# Minibinder design against a Corynebacterium DUF4143 domain-containing protein

Target sequence, possibly a single domain of the protein: MLGANNQKLKEDLLTTGFLFESAVVHDLRIMVEALGGKIYHYRDSNGHEIDAVLTFPDGRWAAVEIKLGAKAALNAQDSLKKAVAQIKAAQPPAFLAIISGNGPTLTLGENTITFPLSSLGWHGK

Starting binder, 77 residues: MSEAVRRAAELARRNPGDPAEVVRVLILLSPPSGEPVEFDPEDDEIEISESYNDDGNRQRFVPYTDETLARRLRAAQ

Folding the sequences together gives this model.
């Protein structure tokens, strides 16, 4: 049981963000594998990370960031694009997506979208 | 703006509780390319896949498996 003091609450928020990301990845993996694809976590020696890189047998690939906070999600586009630019691939990504806990739904460019998730207590009261 | 992104945005606004379905729409409406992606290891289901780009950046693609997800959940406790 997680405590209620300020230090405990900060640790709880970090744990909540990690659980949020893990839950989204779990749901994505089920869907991706049903379509014959694979899902990866990406990191590199330059310090870039991508929460989920999706690949498919027909050569399509995509990158997905997962940010619990709405502000973090809105600010994630540049870092996601920089990480994607490092990846050596025969084709550009088919799309980029940034999934937030409760941020807005916005189109962020030609193939880039942000949208919220509400299944992890997002409907809360 | 691509048709995939436009349709995914419409779906997300109408039904925000299902991120996997929004991503599924993005996948299904994106054009197929027909060629394998170079950074994906082709031989085995490797726990970690590593490559280097032209600048010597070491790139790791770590598959999400049942064990990997369980390990992440234990680490969060």
């Amino acid at each position: 049981m997680l405590g209620a003091n300020n230090q405990k609450l900060k640790e709880d928020l970090l744990t909540t963000g990690f659980l949020f990301e893990s839950a989204v990845v779990h749901d994505l993996r089920i869907m991706v594998e049903a379509l014959g694809g694979k899902i990866y976590h990406y990191r590199d020696s330059n310090g870039h990370e991508i929460d989920a890189v999706l690949t498919f047998p027909d050569g399509r690939w995509a990158a997905v960031e997962i940010k619990l906070g709405a502000k973090a999600a809105l600010n994630a586009q540049d870092s996601l694009k920089k990480a994607v630019a490092q990846i050596k691939a025969a084709q550009p990504p088919a799309f980029l997506a940034i999934i937030s806990g409760n941020g807005p739904t916005l189109t962020l460019g030609e193939n880039t979208i942000t949208f919220p998730l509400s299944s992890l207590g997002w409907h809360g009261k | 703006m691509s048709e995939a992104v436009r349709r995914a945005a419409e779906l997300a606004r109408r039904n925000p509780g299902d991120p996997a379905e929004v991503v599924r729409v993005l996948i299904l409406l994106s054009p197929p390319s027909g060629e394998p992606v170079e950074f994906d290891p082709e031989d085995d289901e490797i726990e970690i896949s590593e490559s280097y780009n032209d600048d010597g950046n070491r790139q790791r693609f770590v598959p999400y498996t049942d064990e990997t997800l369980a390990r992440r959940l234990r680490a969060a406790q």

The site has three parts. Binder helices 1 and 2 cover a largely hydrophobic patch that includes target M31, F95, I113 and F115. Binder strand 2 pairs with the target strand around H41 and R43, and binder helix 3 lies against the target helix carrying F18, E21 and V25. Below, residues belong to the binder unless labelled as the target's.

All structures and binding outcomes here are computational predictions, not measurements. Each round mutates the incumbent, the best design so far, and is compared with it.

Round 1. P19A/V37I changes a helix 2 proline that rests on target I99, F115 and L117, and a loop valine that grazes target G59. The pair is predicted to be neutral and is not kept. A19 retains target I99 and F115 but loses L117, while I37 remains peripheral. The proline ring appears dispensable.

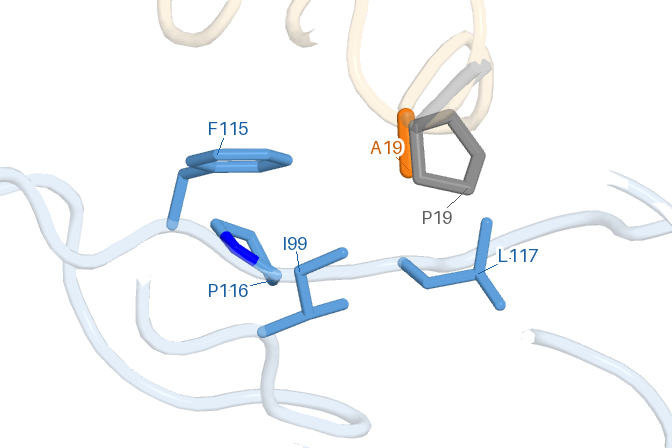
P19A beside target I99, F115 and L117, with the old side chain gray, the new one orange and target residues blue. These views use one predicted model apiece and draw its polar contacts as dashes; the text follows the consensus of the predictions, so the two can differ.

Round 2. V22Y/N57S/R60W alters helix 2 and strand 2. V22 contacts target F115, N57 hydrogen-bonds to target D44, S45 and Q86, and R60 pairs through its backbone with target R43, despite their like charges. The variant is predicted to bind more weakly. It cannot be placed reliably on the target, so contacts do not reveal which mutation is responsible.

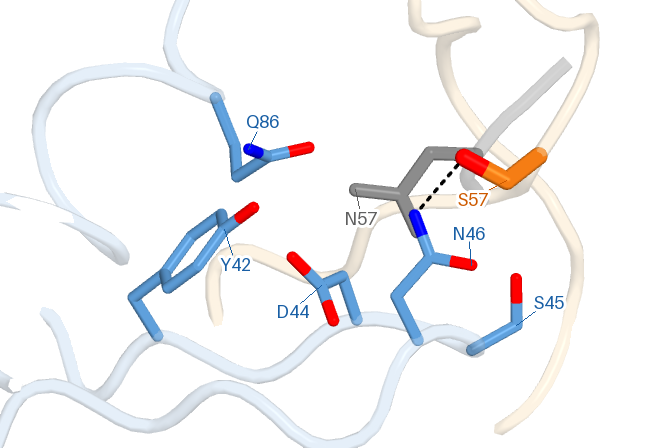
N57S with target D44, S45, N46 and Q86.

Round 3. E35Q/N57Y removes a loop charge at the fringe of target D58 and G59 and replaces the asparagine bonded to target D44, S45 and Q86. It scores level with the incumbent, which stays. Y57 hydrogen-bonds to target Y42 and D44 and still lies against target N46. The new bond may offset those lost.

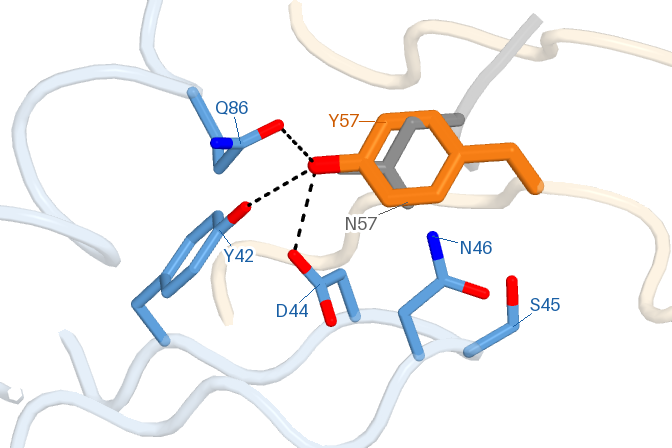
N57Y among target Y42, D44, S45, N46 and Q86.

Round 4. N57Y/Y64K combines the same strand mutation with a change just past the strand, where Y64 sits against target V25, I39, Y40 and H41. Predicted binding is essentially unchanged, and neither mutation is adopted. K64 keeps those neighbors and the backbone pairing with target I39, adding a salt bridge to target E21. This position does not seem to need an aromatic ring.

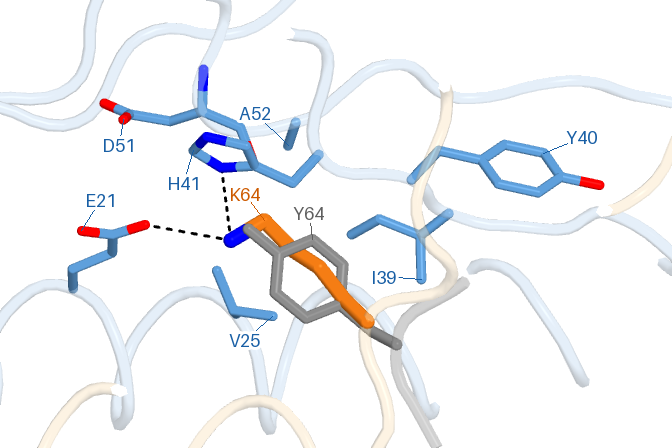
Y64K with target E21, V25, I39, Y40 and H41.

Round 5. In V22I/Q59L/P63L, the original valine touches target F115, the glutamine hydrogen-bonds to target Y42 and the backbone of target Q86, and the proline leans on target Y40. The combination is predicted to be strongly deleterious. No dependable pose emerges. Leucine cannot make the glutamine's side-chain hydrogen bonds, which is one possible cause.

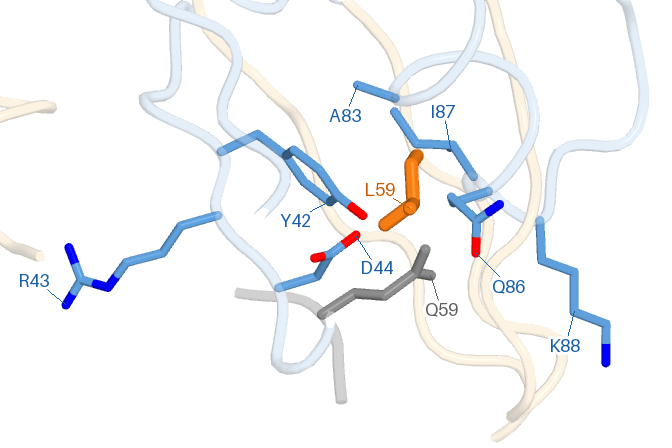
Q59L laid onto the incumbent's pose, near target Y42, D44 and Q86.

Round 6. A8F/R60W puts aromatics at a helix 1 alanine that skims target I113 and at the arginine facing target R43. The variant scores below the incumbent. F8 reaches target I113 and F115, and W60 lies along target R43, D44 and S45, but M1, S2 and A12 lose contacts. The phenylalanine may displace helix 1, although the tryptophan could also contribute.

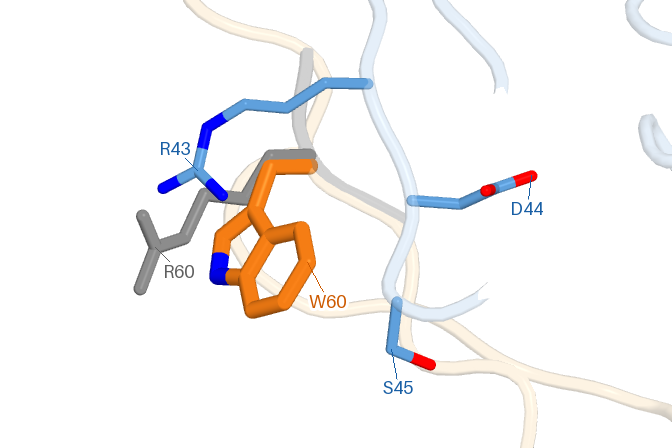
R60W alongside target R43, D44 and S45.

Round 7. R24Y/L26A changes helix 2, where R24 rests on target M31 and L26 on target F95 and I113. These mutations are expected to hurt. Y24 meets target L35 instead, A26 reaches only target F95, and the binder's N-terminal contacts rearrange, with A12 leaving target F115. Shortening the leucine plausibly leaves the hydrophobic patch underfilled.

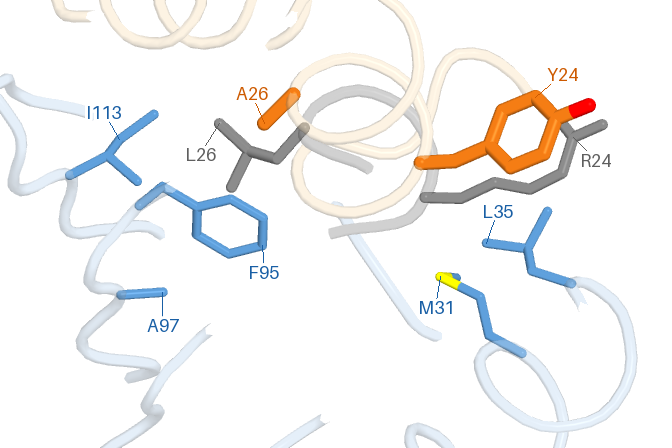
R24Y and L26A with target M31, L35, F95 and I113.

Round 8. P16L/E35W/G56Q enlarges residues with only glancing contacts: loop P16 near target L117 and S118, loop E35 near target D58 and G59, and strand 2 G56 near target S45. Weaker binding is predicted. The modelled pose is too uncertain to explain why, though replacing proline or glycine can change a backbone's preferred shape.

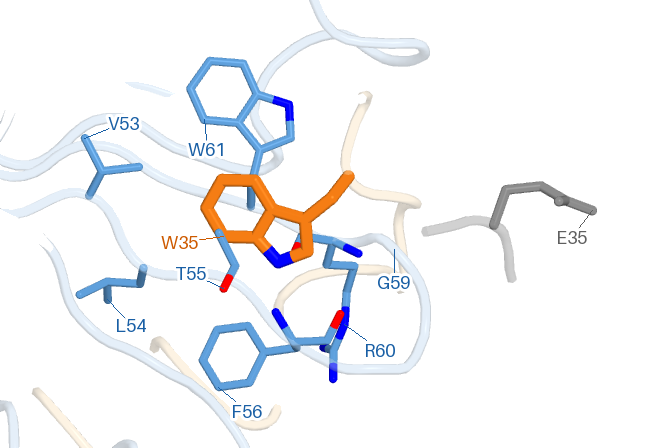
E35W laid onto the incumbent's pose, near target T55, F56, G59 and W61.

Round 9. A12E/P41V replaces a helix 1 alanine lying on target F115 and a loop proline with no consistent partner. The result is predicted to be deleterious. E12 touches target T105 and F115, but R13 loses its hydrogen bond to target T105, and V23 and I27 lose some packing. A carboxylate probably fits poorly at this hydrophobic edge, though P41V is not tested separately.

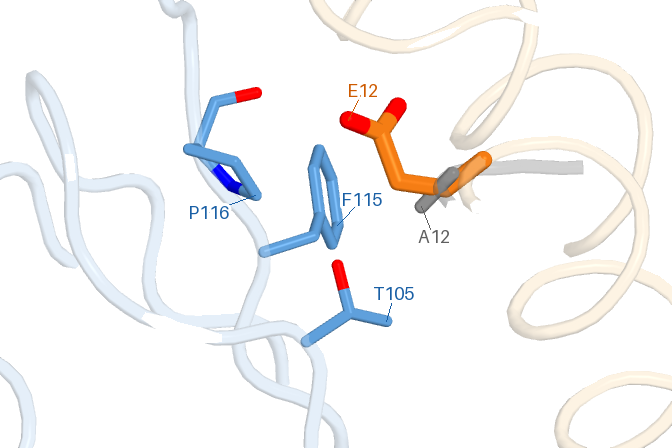
A12E beside target T105, F115 and P116.

Round 10. V5A/F61W shrinks a helix 1 residue contacting target T107 and N111 and enlarges a strand 2 residue set among target Y40, Y42 and I87. This design is predicted to bind more weakly. W61 adds target V53, but A5 makes little contact and M1 and S2 lose their hold. A loosened N-terminus may outweigh anything the larger ring offers.

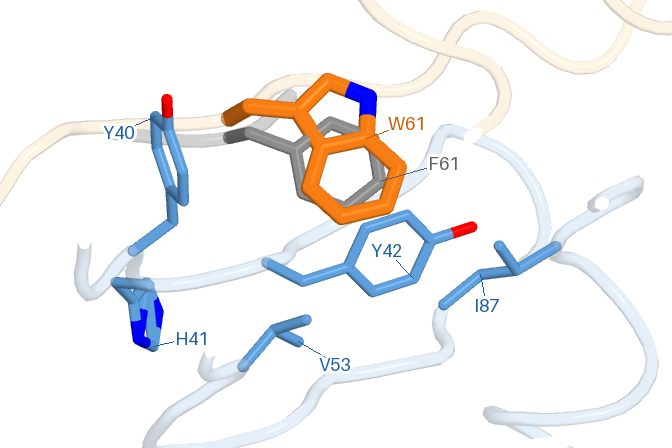
F61W among target Y40, Y42, V53 and I87.

Round 11. P19A/L29Y/S33G changes the proline on target I99, F115 and L117, a helix 2 leucine without a regular target partner, and a loop serine against target Q91. It scores above the incumbent and replaces it. A19 touches target I99, Y29 stays off the interface, and G33 brushes target D58, G59, R60 and Q91. These contacts do not explain the gain, though glycine might let the loop settle more comfortably.

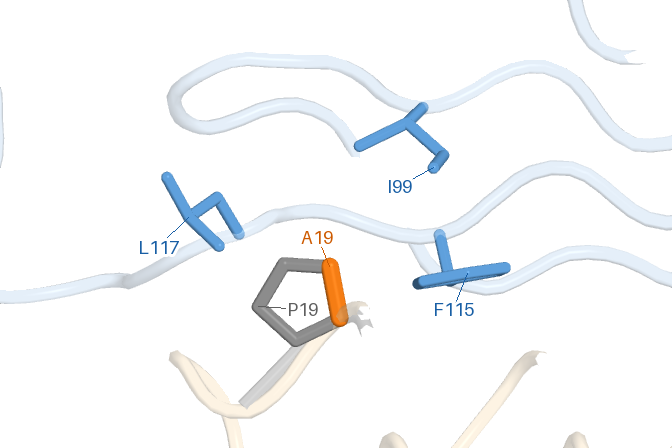
P19A with target I99, F115 and L117.

Round 12. D54Y/V62Q acts on a loop aspartate that now forms a salt bridge with target K88, and on a strand 2 valine paired with target H41. The change is predicted to be neutral and is not retained. Y54 has no lasting contact, while Q62 preserves the pairing, which uses only backbone atoms. The salt bridge seems to contribute little.

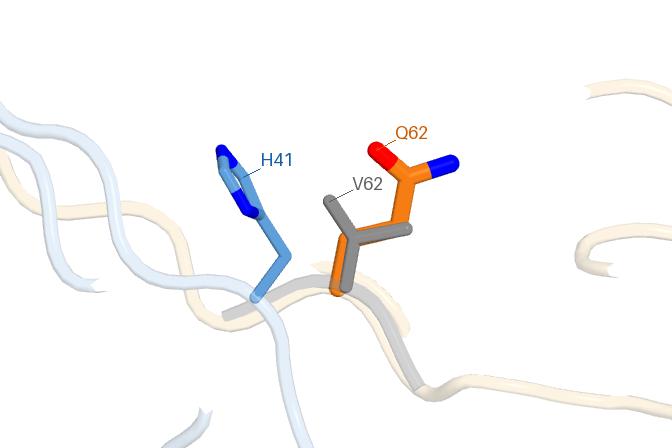
V62Q opposite target H41.

Round 13. A19G/V23T/S30L affects helix 2 and the following loop. A19 touches target I99, V23 nestles among target L28, M31 and F95, and the S30 backbone hydrogen-bonds to target R60. Binding is predicted to be much weaker. With no trustworthy pose, the cause is conjecture: threonine brings a hydroxyl into a nonpolar site, and glycine tends to destabilize helices.

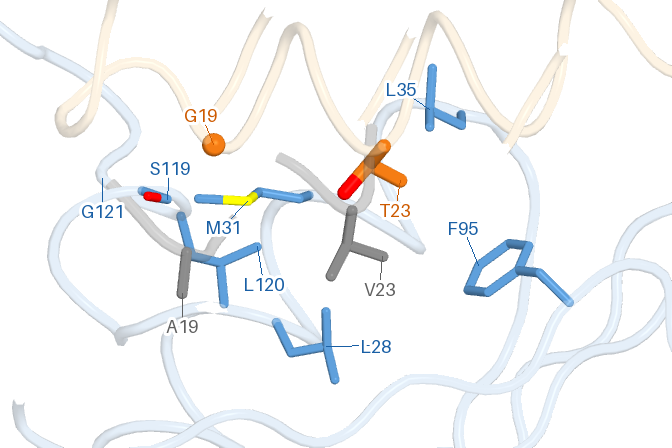
V23T and A19G with target L28, M31, F95 and L120.

Round 14. A19R/L69F/L73A replaces the alanine on target I99 and the helix 3 leucines, which in this incumbent touch target H26 and S22 respectively. The variant scores far below the incumbent. Its placement is unresolved. A bulky charge at the hydrophobic patch or a poorer fit of helix 3 could be responsible.

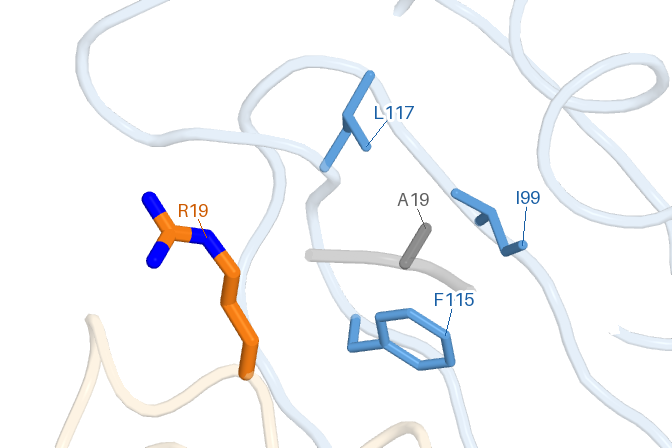
A19R laid onto the incumbent's pose, beside target I99, F115 and L117.

Round 15. P36R/Y64S changes a loop proline in light contact with target F56, P57 and G59, and the tyrosine against target V25, I39, Y40 and H41. The design is predicted to bind much more tightly and becomes the incumbent. R36 lies on target P57, despite the like charge of target K38 nearby. S64 keeps the backbone bonds to target R29 and I39 and hydrogen-bonds to the backbone of target H41. Elsewhere, F39 gains packing against target W61 and I87, and D40 forms a salt bridge with target K38. Better seating of that loop may explain the gain, but neither mutation can be credited alone.

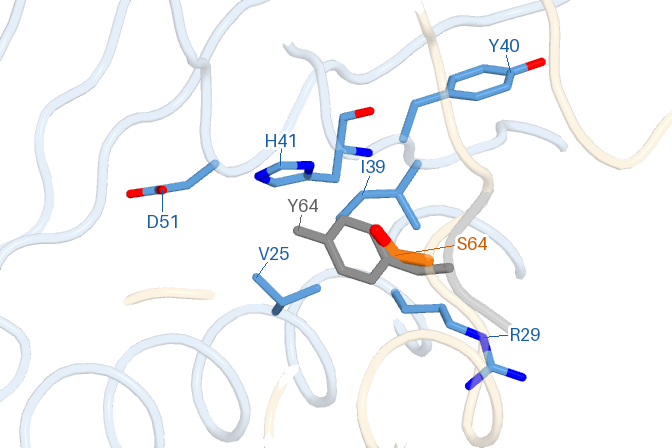
Y64S with target V25, R29, I39, Y40 and H41.

Round 16. R36V/R60L removes arginines that sit near positive charges: R36, on target P57 and close to target K38, and R60, opposite target R43. The pair is expected to hurt. L60 keeps the strand pairing, but V36 scarcely reaches the target, and the bonds from G34 to target D58 and from D40 to target K38 disappear. Disturbing the loop apparently costs more than relieving repulsion saves.

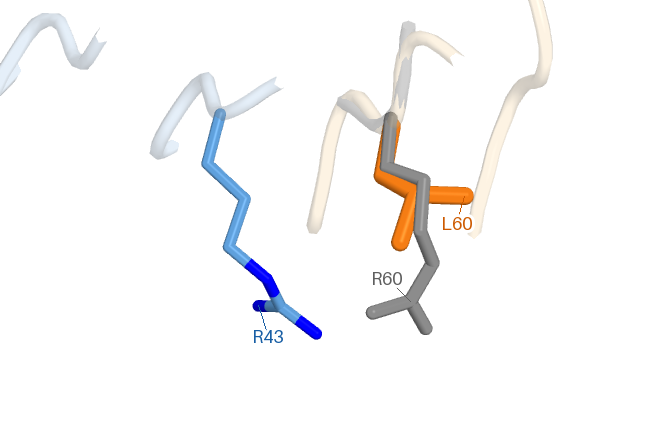
R60L opposite target R43.

Round 17. Q59L/P63L revisits the strand 2 glutamine bonded to target Y42 and Q86 and the proline on target Y40, this time leaving V22 alone. The variant is predicted to bind far more weakly. The binder shifts its pose, leaving L59 without a stable partner and L63 just grazing target H41. One or both original residues likely help position the strand, and this pair could also account for round 5.

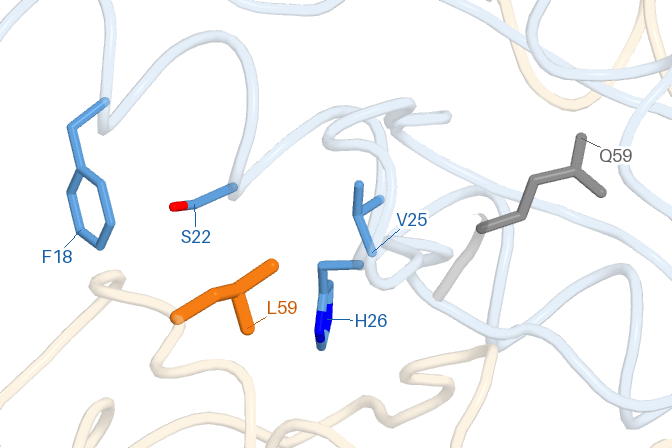
Q59L with the old binder laid onto the new pose, near target F18, S22, V25 and H26.

Round 18. E35A/V37I alters the loop where the E35 backbone now hydrogen-bonds to target Q91 and V37 rests on target W61. The effect is predicted to be severely deleterious. Both new residues make only marginal contact, and G33 and G34 lose their backbone bonds to target D58. V37I and E35Q appear in neutral variants in rounds 1 and 3, so the loop may have become less tolerant once closely engaged, or alanine may suit position 35 poorly.

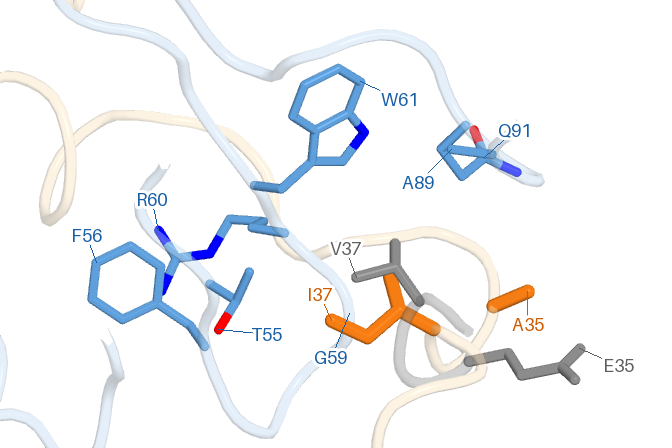
V37I and E35A with target T55, G59, W61 and Q91.

The best design overall comes from round 15 and carries P19A/L29Y/S33G/P36R/Y64S. It is predicted to bind far more tightly than the start, and its interface is modelled with confidence.

Final binder: MSEAVRRAAELARRNPGDAAEVVRVLILYSPPGGERVEFDPEDDEIEISESYNDDGNRQRFVPSTDETLARRLRAAQ

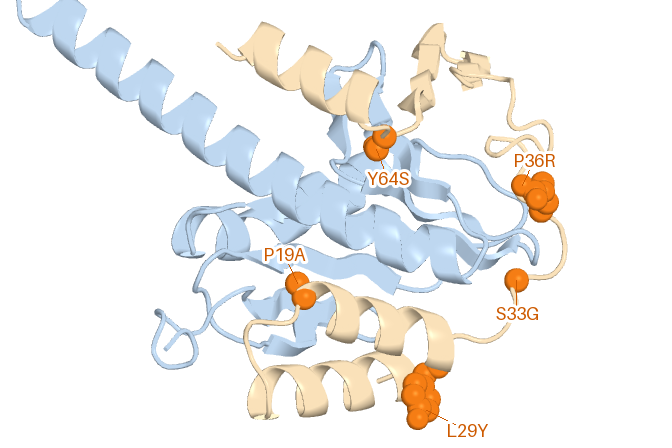
The final complex, with the target pale blue, the binder pale orange and side chains that differ from the start as orange spheres.

On the hydrophobic patch, the predictions favor nonpolar side chains: V5, a small A12, and aliphatic V22, V23, L26 and I27, with alanine or proline at 19. Along the target strand, they favor backbone pairing supported by a hydrogen-bonding Q59, an aromatic F61 and P63. Position 64 accepts several side chains, with a small polar serine in the best design. Helix 3 contributes leucines at 69 and 73, plus salt bridges from D66 to target R29 and from R72 to target E21 and E49.

The favored design also draws its long loop onto the target. G33 and G34 bond to the backbone of target D58, R36 lies on target P57, V37 and F39 cover target W61, and acidic D40 and D44 pair with target K38.

Because every round combines mutations, individual preferences remain inferences. The predictions argue against trimming the aliphatic contacts or adding polarity at the hydrophobic patch, placing leucines at both 59 and 63, and disturbing the seated loop. They show no benefit from removing R36 or R60 to relieve like charges, or from variants that gain aromatic contacts while helix 1 loses its own.